# Fitting a helical minibinder to a hydrophobic patch on a C2 domain

This site on a bilaterian C2 domain-containing protein is largely nonpolar, with polar and charged side chains around its rim. The chemical problem is to cover an uneven, greasy surface closely enough to exclude water, without crowding it or burying polar groups that have no partner.

Target sequence: MGDICFSLRYVPTTGKLTVNILEAKNLKKMDVGGLSDPYVKLSLMLGGKRIKKKKTTIKKCTLNPYYNESFAFEIPFEHIQKVTLIVTVVDYDRIGTSEAIGRVVLGCSAQGAGLRHWSDMLANPRRPIAQWHTLQEMPEKG

Starting minibinder, 66 residues: GLSPAEQAEADARAIAEFFAQFFPRAGALLKEAGDTMSEEEFDRRYMAIRKELYDQNPGFRFWAQQ

Co-folded model of the target and the binder:
Amino acid sequence: MGDICFSLRYVPTTGKLTVNILEAKNLKKMDVGGLSDPYVKLSLMLGGKRIKKKKTTIKKCTLNPYYNESFAFEIPFEHIQKVTLIVTVVDYDRIGTSEAIGRVVLGCSAQGAGLRHWSDMLANPRRPIAQWHTLQEMPEKG
Amino acid sequence: GLSPAEQAEADARAIAEFFAQFFPRAGALLKEAGDTMSEEEFDRRYMAIRKELYDQNPGFRFWAQQ
Repeated sequence: MGDICFSLRYVPTTGKLTVNILEAKNLKKMDVGGLSDPYVKLSLMLGGKRIKKKKTTIKKCTLNPYYNESFAFEIPFEHIQKVTLIVTVVDYDRIGTSEAIGRVVLGCSAQGAGLRHWSDMLANPRRPIAQWHTLQEMPEKG
Repeated sequence: GLSPAEQAEADARAIAEFFAQFFPRAGALLKEAGDTMSEEEFDRRYMAIRKELYDQNPGFRFWAQQ
């Protein structure tokens, strides 16, 4: 599905979570006749609800977008262990329906690289920790 | 060695154990710090909690930091 690189930085005393969406590469081509127009959506989840959403700009006609765009969230230390951050790459469609290419799930209840990256962020206060992630397929209920 | 799936599950357990010990201690430090502890002192003590947990639990070495 492609890969995405972003950094995480958390300051426990202020509760500031900073996500810097750096770039993606090798994104899956969604249209036969053209390249994607990808943007990245960040969804902060708490208790099964999306409490905050942020988006990058849209990069036109590329499967290897470069963003270097930062987003801040305010998450007190008492909540940081309960939230989930979902990073979704979306192929923007001006006329039709935009389609998600893939996502990464981060948090203390995540798995694999998403759990490790979140854990590294918490273990290294005030330092941005960058990591590449392989995009995972969007969940579909049967 | 463990299979990739078994290793991933072992990593997840180690991380969960780390957080179960880390969050109460870090939370207590935050309450003690209040408004008066310098950032330098806070970081030193926060990192000391992490170091102690790493030293006592070798499985926690799956962190990116050396």

All the structures here are predicted, and every change in binding is a computer's estimate rather than a measurement.

In the starting model, binder helix 1 lies across target Phe77, Ile80, Cys108, Leu115 and Leu122. Helix 2 meets the target loops carrying Pro12, Thr13, Pro125 and Arg126, while helix 3 reaches target Ser119. Each mutant is made from the best design so far, the incumbent, and compared with it.

## Helix 3 and the rim near target Ser119

The first mutant, Trp63Asn, is predicted to bind about as well as the incumbent. The binder's indole rests against target Ser119, whereas the asparagine gives up that packing and makes a backbone hydrogen bond to target Asp120. One interaction may offset the other, or neither may matter much. The starting design stays in place.

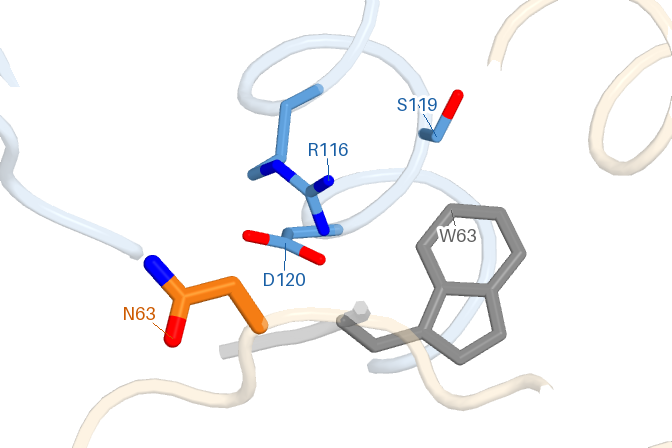
Trp63Asn beside target Arg116, Ser119 and Asp120, with the old side chain in gray, the new one in orange and target residues in blue. These views use one predicted model apiece and draw its polar contacts as dashes; the discussion ignores those that don't recur across predictions.

Trp63Ser also comes out level in silico. Serine only grazes target Arg116 and Asp120, but the neighboring binder residue, Phe62, now settles against target Ser119. That replacement contact could explain why losing so large a ring is tolerated.

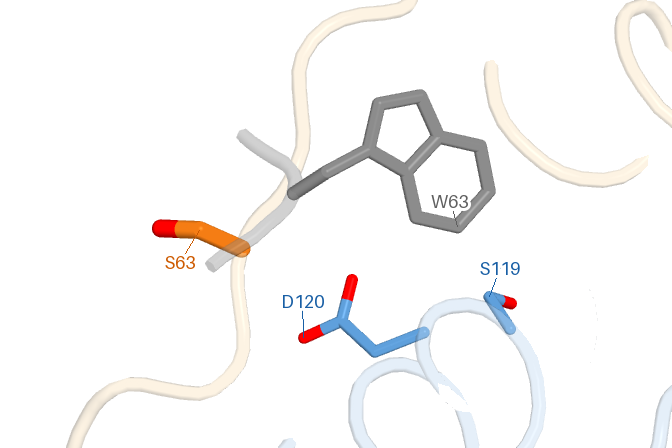
Trp63Ser with target Ser119 and Asp120.

With Gln65Asn, the calculation shows no real preference. The edit shortens an amide side chain by one methylene, and neither version keeps a lasting contact with the target.

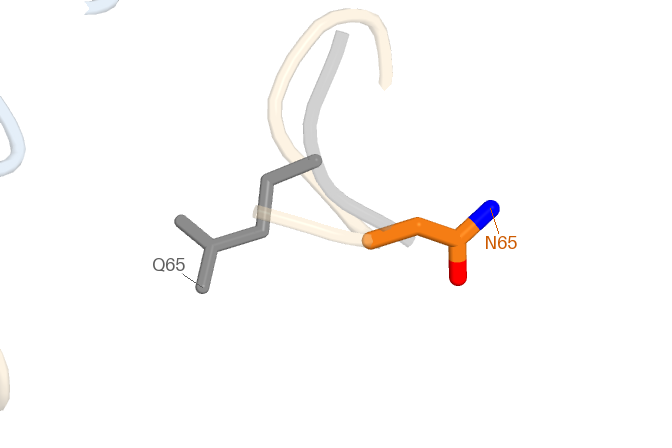
Gln65Asn, with the old binder overlaid on the new pose and no target residue near enough to draw.

## Around target Phe77 and along the binder's edges

Ala26Arg is predicted to bind far more weakly. The binder's alanine methyl sits against target Phe77, and with arginine there the model finds no reliable placement for the binder. A long, charged side chain probably cannot fit this close, nonpolar spot, though there are no dependable new contacts to confirm it.

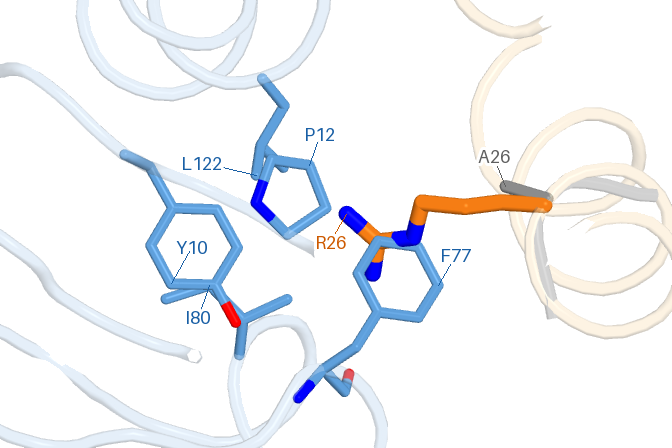
Ala26Arg laid onto the earlier design's pose, among target Tyr10, Pro12, Phe77, Ile80 and Leu122.

Back on helix 3, Gln65Ser leaves the expected binding essentially unchanged. Serine brushes target Asp120, where glutamine has no consistent partner. Together with the asparagine result, this suggests that position 65 contributes little to the interface.

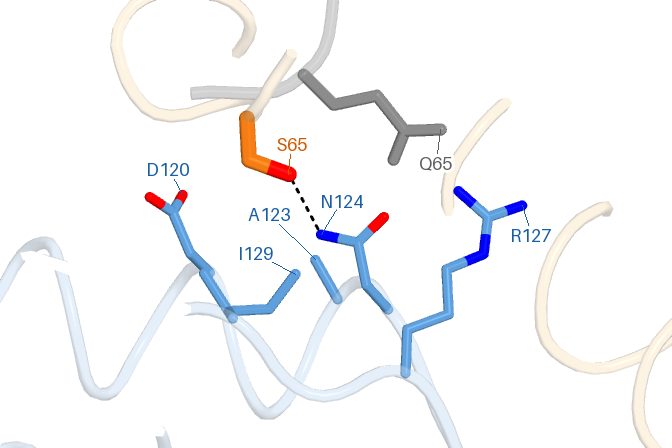
Gln65Ser with target Asp120, Ala123, Asn124, Arg127 and Ile129.

Thr36Asn neither outperforms nor underperforms the incumbent in silico. This position lies in a binder loop, and neither polar side chain engages the target in any sustained way.

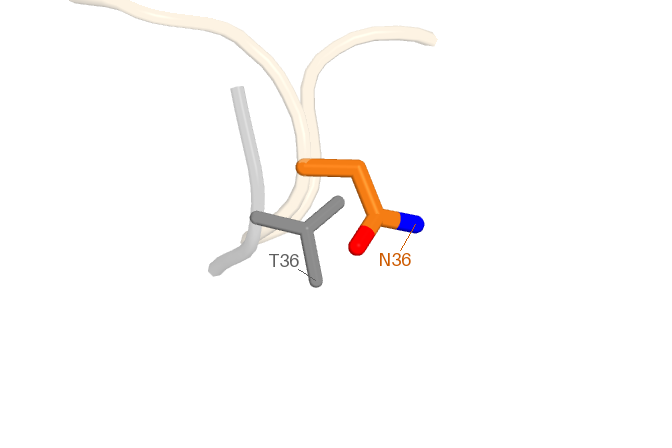
Thr36Asn, with no target residue close enough to show.

The calculation strongly disfavors Tyr46Gln, on helix 2. The binder's tyrosine lies against target Pro12, Phe77 and Pro125 and hydrogen-bonds to the backbone of target Leu122. With glutamine, the pose becomes uncertain. An amide can still form hydrogen bonds, but it lacks the broad, flat face that suits proline and phenylalanine rings. Since ring and hydroxyl disappear together, this mutant alone cannot say which matters more.

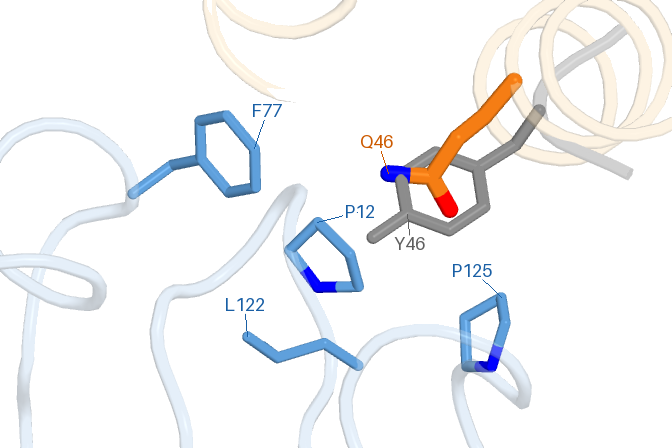
Tyr46Gln amid target Pro12, Phe77, Leu122 and Pro125.

Trp63Thr is expected to be about as strong a binder as the incumbent. Threonine loses the indole's contact with target Ser119 and just skims target Asp120, while binder Phe62 again takes over at Ser119. Three small polar replacements now agree that the starting design does not depend on this tryptophan in the model.

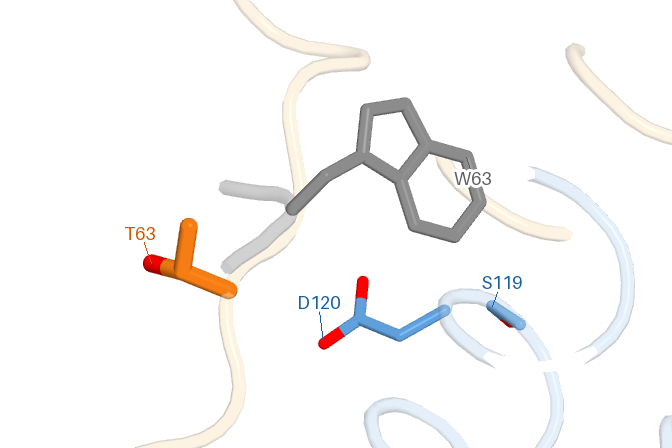
Trp63Thr next to target Ser119 and Asp120.

Phe23Asp underperforms in silico. This helix 1 phenylalanine nestles among target Phe77, Ile80, Gln81, Cys108 and Leu122, and the aspartate mutant has no trustworthy pose. The likely cost is both the lost ring packing and the removal of water from a carboxylate in mostly nonpolar surroundings. The starting design is still the incumbent.

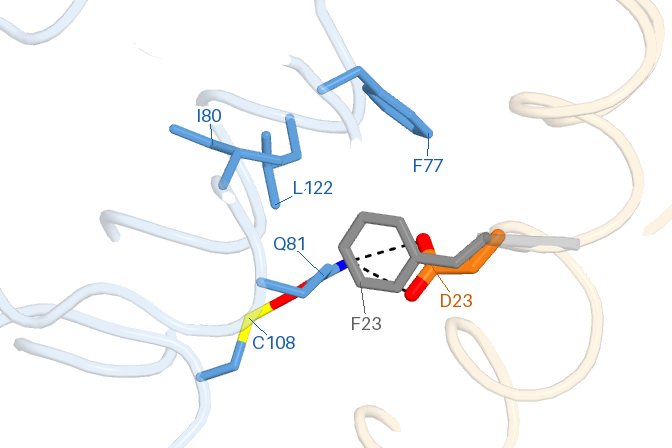
Phe23Asp surrounded by target Phe77, Ile80, Gln81, Cys108 and Leu122.

## The target helix from Leu115 to Ala123

Ile15Val is predicted to bind far more tightly. Both side chains reach from helix 1 to target Leu115, so the differences appear elsewhere. Binder Phe19 and Trp63 now also meet Leu115, and Trp63 gains a backbone hydrogen bond to target Arg116.

Valine keeps the branched, nonpolar character of isoleucine with one carbon fewer. A reasonable inference is that the trim lets neighboring parts of the binder close in on the target helix, which shows why contacts beyond the edited residue deserve a look. Val15 is carried forward in the new incumbent.

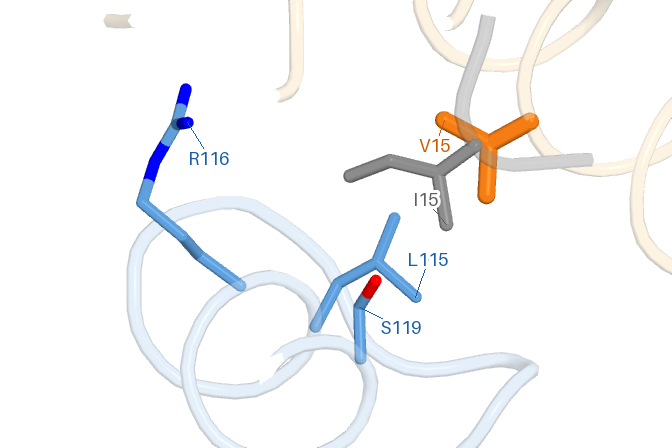
Ile15Val with target Leu115, Arg116 and Ser119.

Arg50Trp outperforms that incumbent in silico. Arginine on helix 2 leans on target Ala123, while tryptophan covers both Ala123 and Leu122. Neither target side chain offers anything to a positive charge, so a wide, mostly nonpolar indole is plausibly the better match. The incumbent now carries Val15 and Trp50.

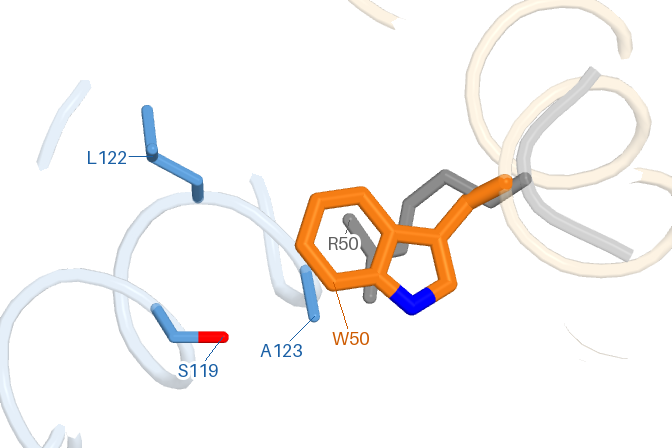
Arg50Trp alongside target Ser119, Leu122 and Ala123.

At the same position, Trp50Thr is expected to be a much weaker binder. Threonine retains target Ala123 but no longer reaches target Leu122. Binder Phe23 loses Leu122 as well, and a new contact between binder Leu30 and target Pro12 evidently does not compensate. Across arginine, tryptophan and threonine, the pattern suggests that this position rewards reach and nonpolar area. Trp50 stays.

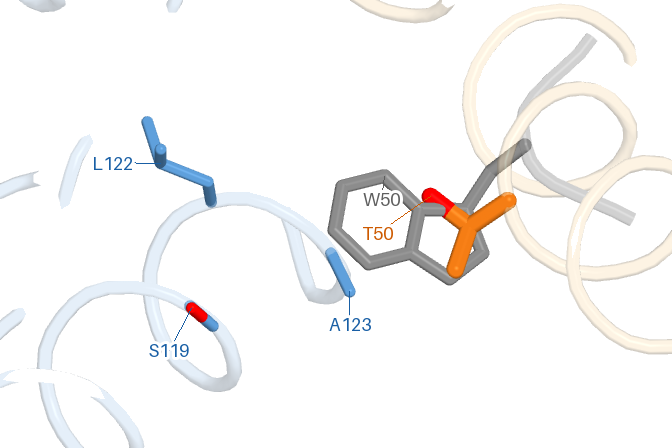
Trp50Thr with target Ser119, Leu122 and Ala123.

## The aromatic cluster and its neighbors

Gly27Ala makes no appreciable difference to predicted binding. Glycine sits at the fringe of target Phe77, and the added methyl leaves that contact just as faint. Alanine generally stabilizes a helix relative to glycine, but no benefit shows up here, and the edit is not kept.

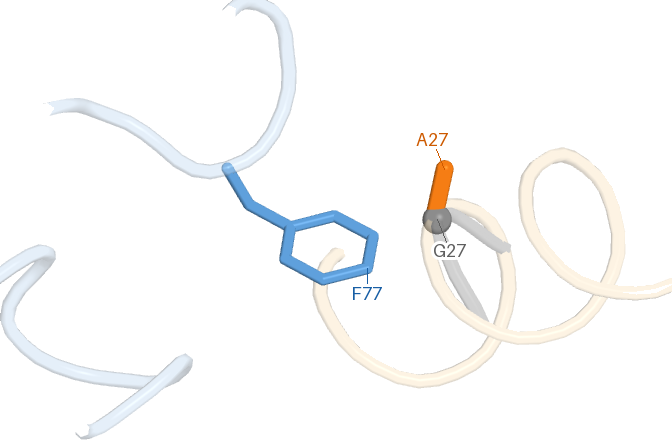
Gly27Ala near target Phe77.

For Ala20Arg, the computed result is another tie. The binder's alanine makes only glancing contact with target Gln81, and arginine finds no regular partner. Unlike the same substitution at position 26, this one presumably leaves the charge free to sit in water. The incumbent keeps Ala20.

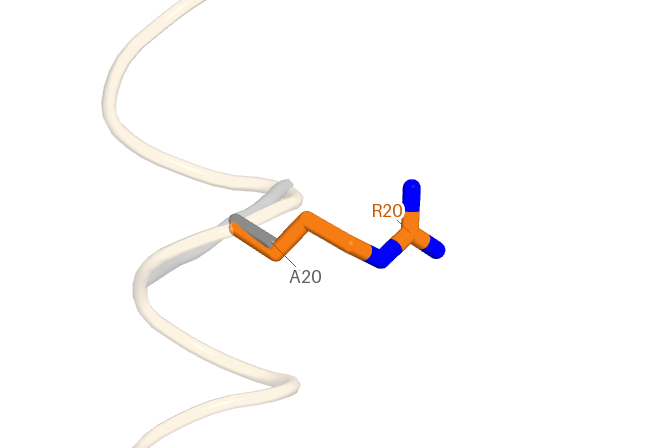
Ala20Arg, with no target residue within drawing range.

Tyr46Phe performs on a par with the incumbent in silico. The ring still meets target Pro12, Phe77 and Pro125, the hydrogen bond to the target Leu122 backbone is gone, and binder Trp50 picks up target Ser119. Set beside Tyr46Gln, which is made in an earlier background, this points to the aromatic ring as the important feature and the hydroxyl as dispensable. Tyrosine remains in place.

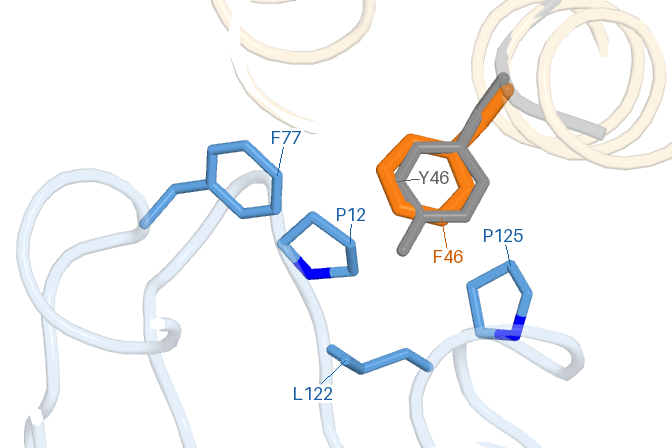
Tyr46Phe among target Pro12, Phe77, Leu122 and Pro125.

Phe22Tyr is heavily disfavored by the calculation. The helix 1 phenylalanine scarcely reaches target Phe77. Tyrosine presses against it, and binder Tyr46 loses its own contact with that ring. The new contact may therefore come at the expense of a more valuable one, although the contacts alone do not explain so large a drop. Phe22 is retained.

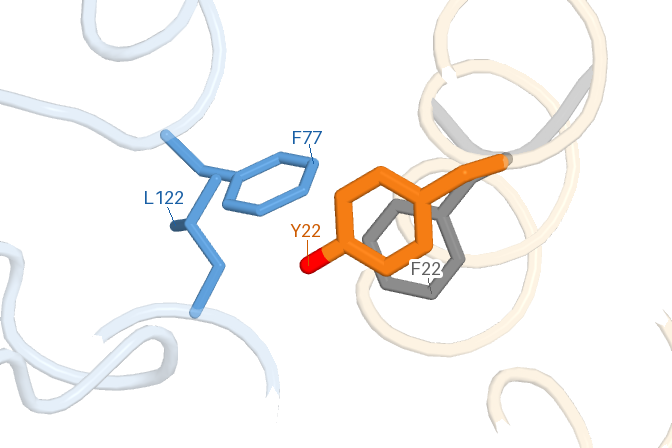
Phe22Tyr with target Phe77 and Leu122.

## What this surface wants from a binder

The best design overall combines Ile15Val and Arg50Trp. It is predicted to bind far more tightly than the starting design, and its interface is modelled with confidence.

Final sequence: GLSPAEQAEADARAVAEFFAQFFPRAGALLKEAGDTMSEEEFDRRYMAIWKELYDQNPGFRFWAQQ

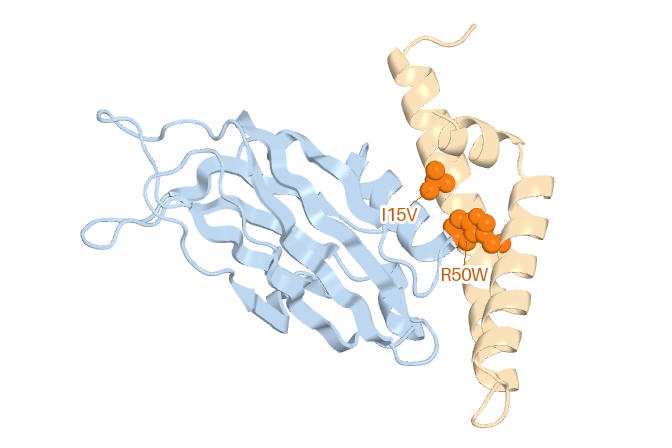
The whole final complex, with the target in pale blue, the binder in pale orange and the side chains from Ile15Val and Arg50Trp as orange spheres.

The predictions favor an aromatic center. Binder Phe23 fills the patch bounded by target Phe77, Ile80, Cys108 and Leu122, while tyrosine or phenylalanine at binder position 46 spans target Pro12, Phe77 and Pro125. Around that center, the preferred size varies: a compact valine at 15 against target Leu115, a small alanine at 26 against target Phe77, and a broad tryptophan at 50 over target Leu122 and Ala123.

In the final model, binder Phe19, Leu30, Phe42 and Met47 extend the nonpolar face, and binder Glu39 and Asp43 form salt bridges with target Arg126, but no mutant tests those positions. Binder positions 20, 27, 36 and 65 tolerate the edits tried. So does 63, though only the starting design is tested there, before Trp63 gains its contacts with target Leu115 and Arg116.

The calculations argue against putting arginine at binder position 26 or aspartate at 23, replacing the rings at 46 or 50 with smaller polar side chains, and adding a hydroxyl to Phe22. They favor close-fitting nonpolar side chains over the patch, with charge left at the rim.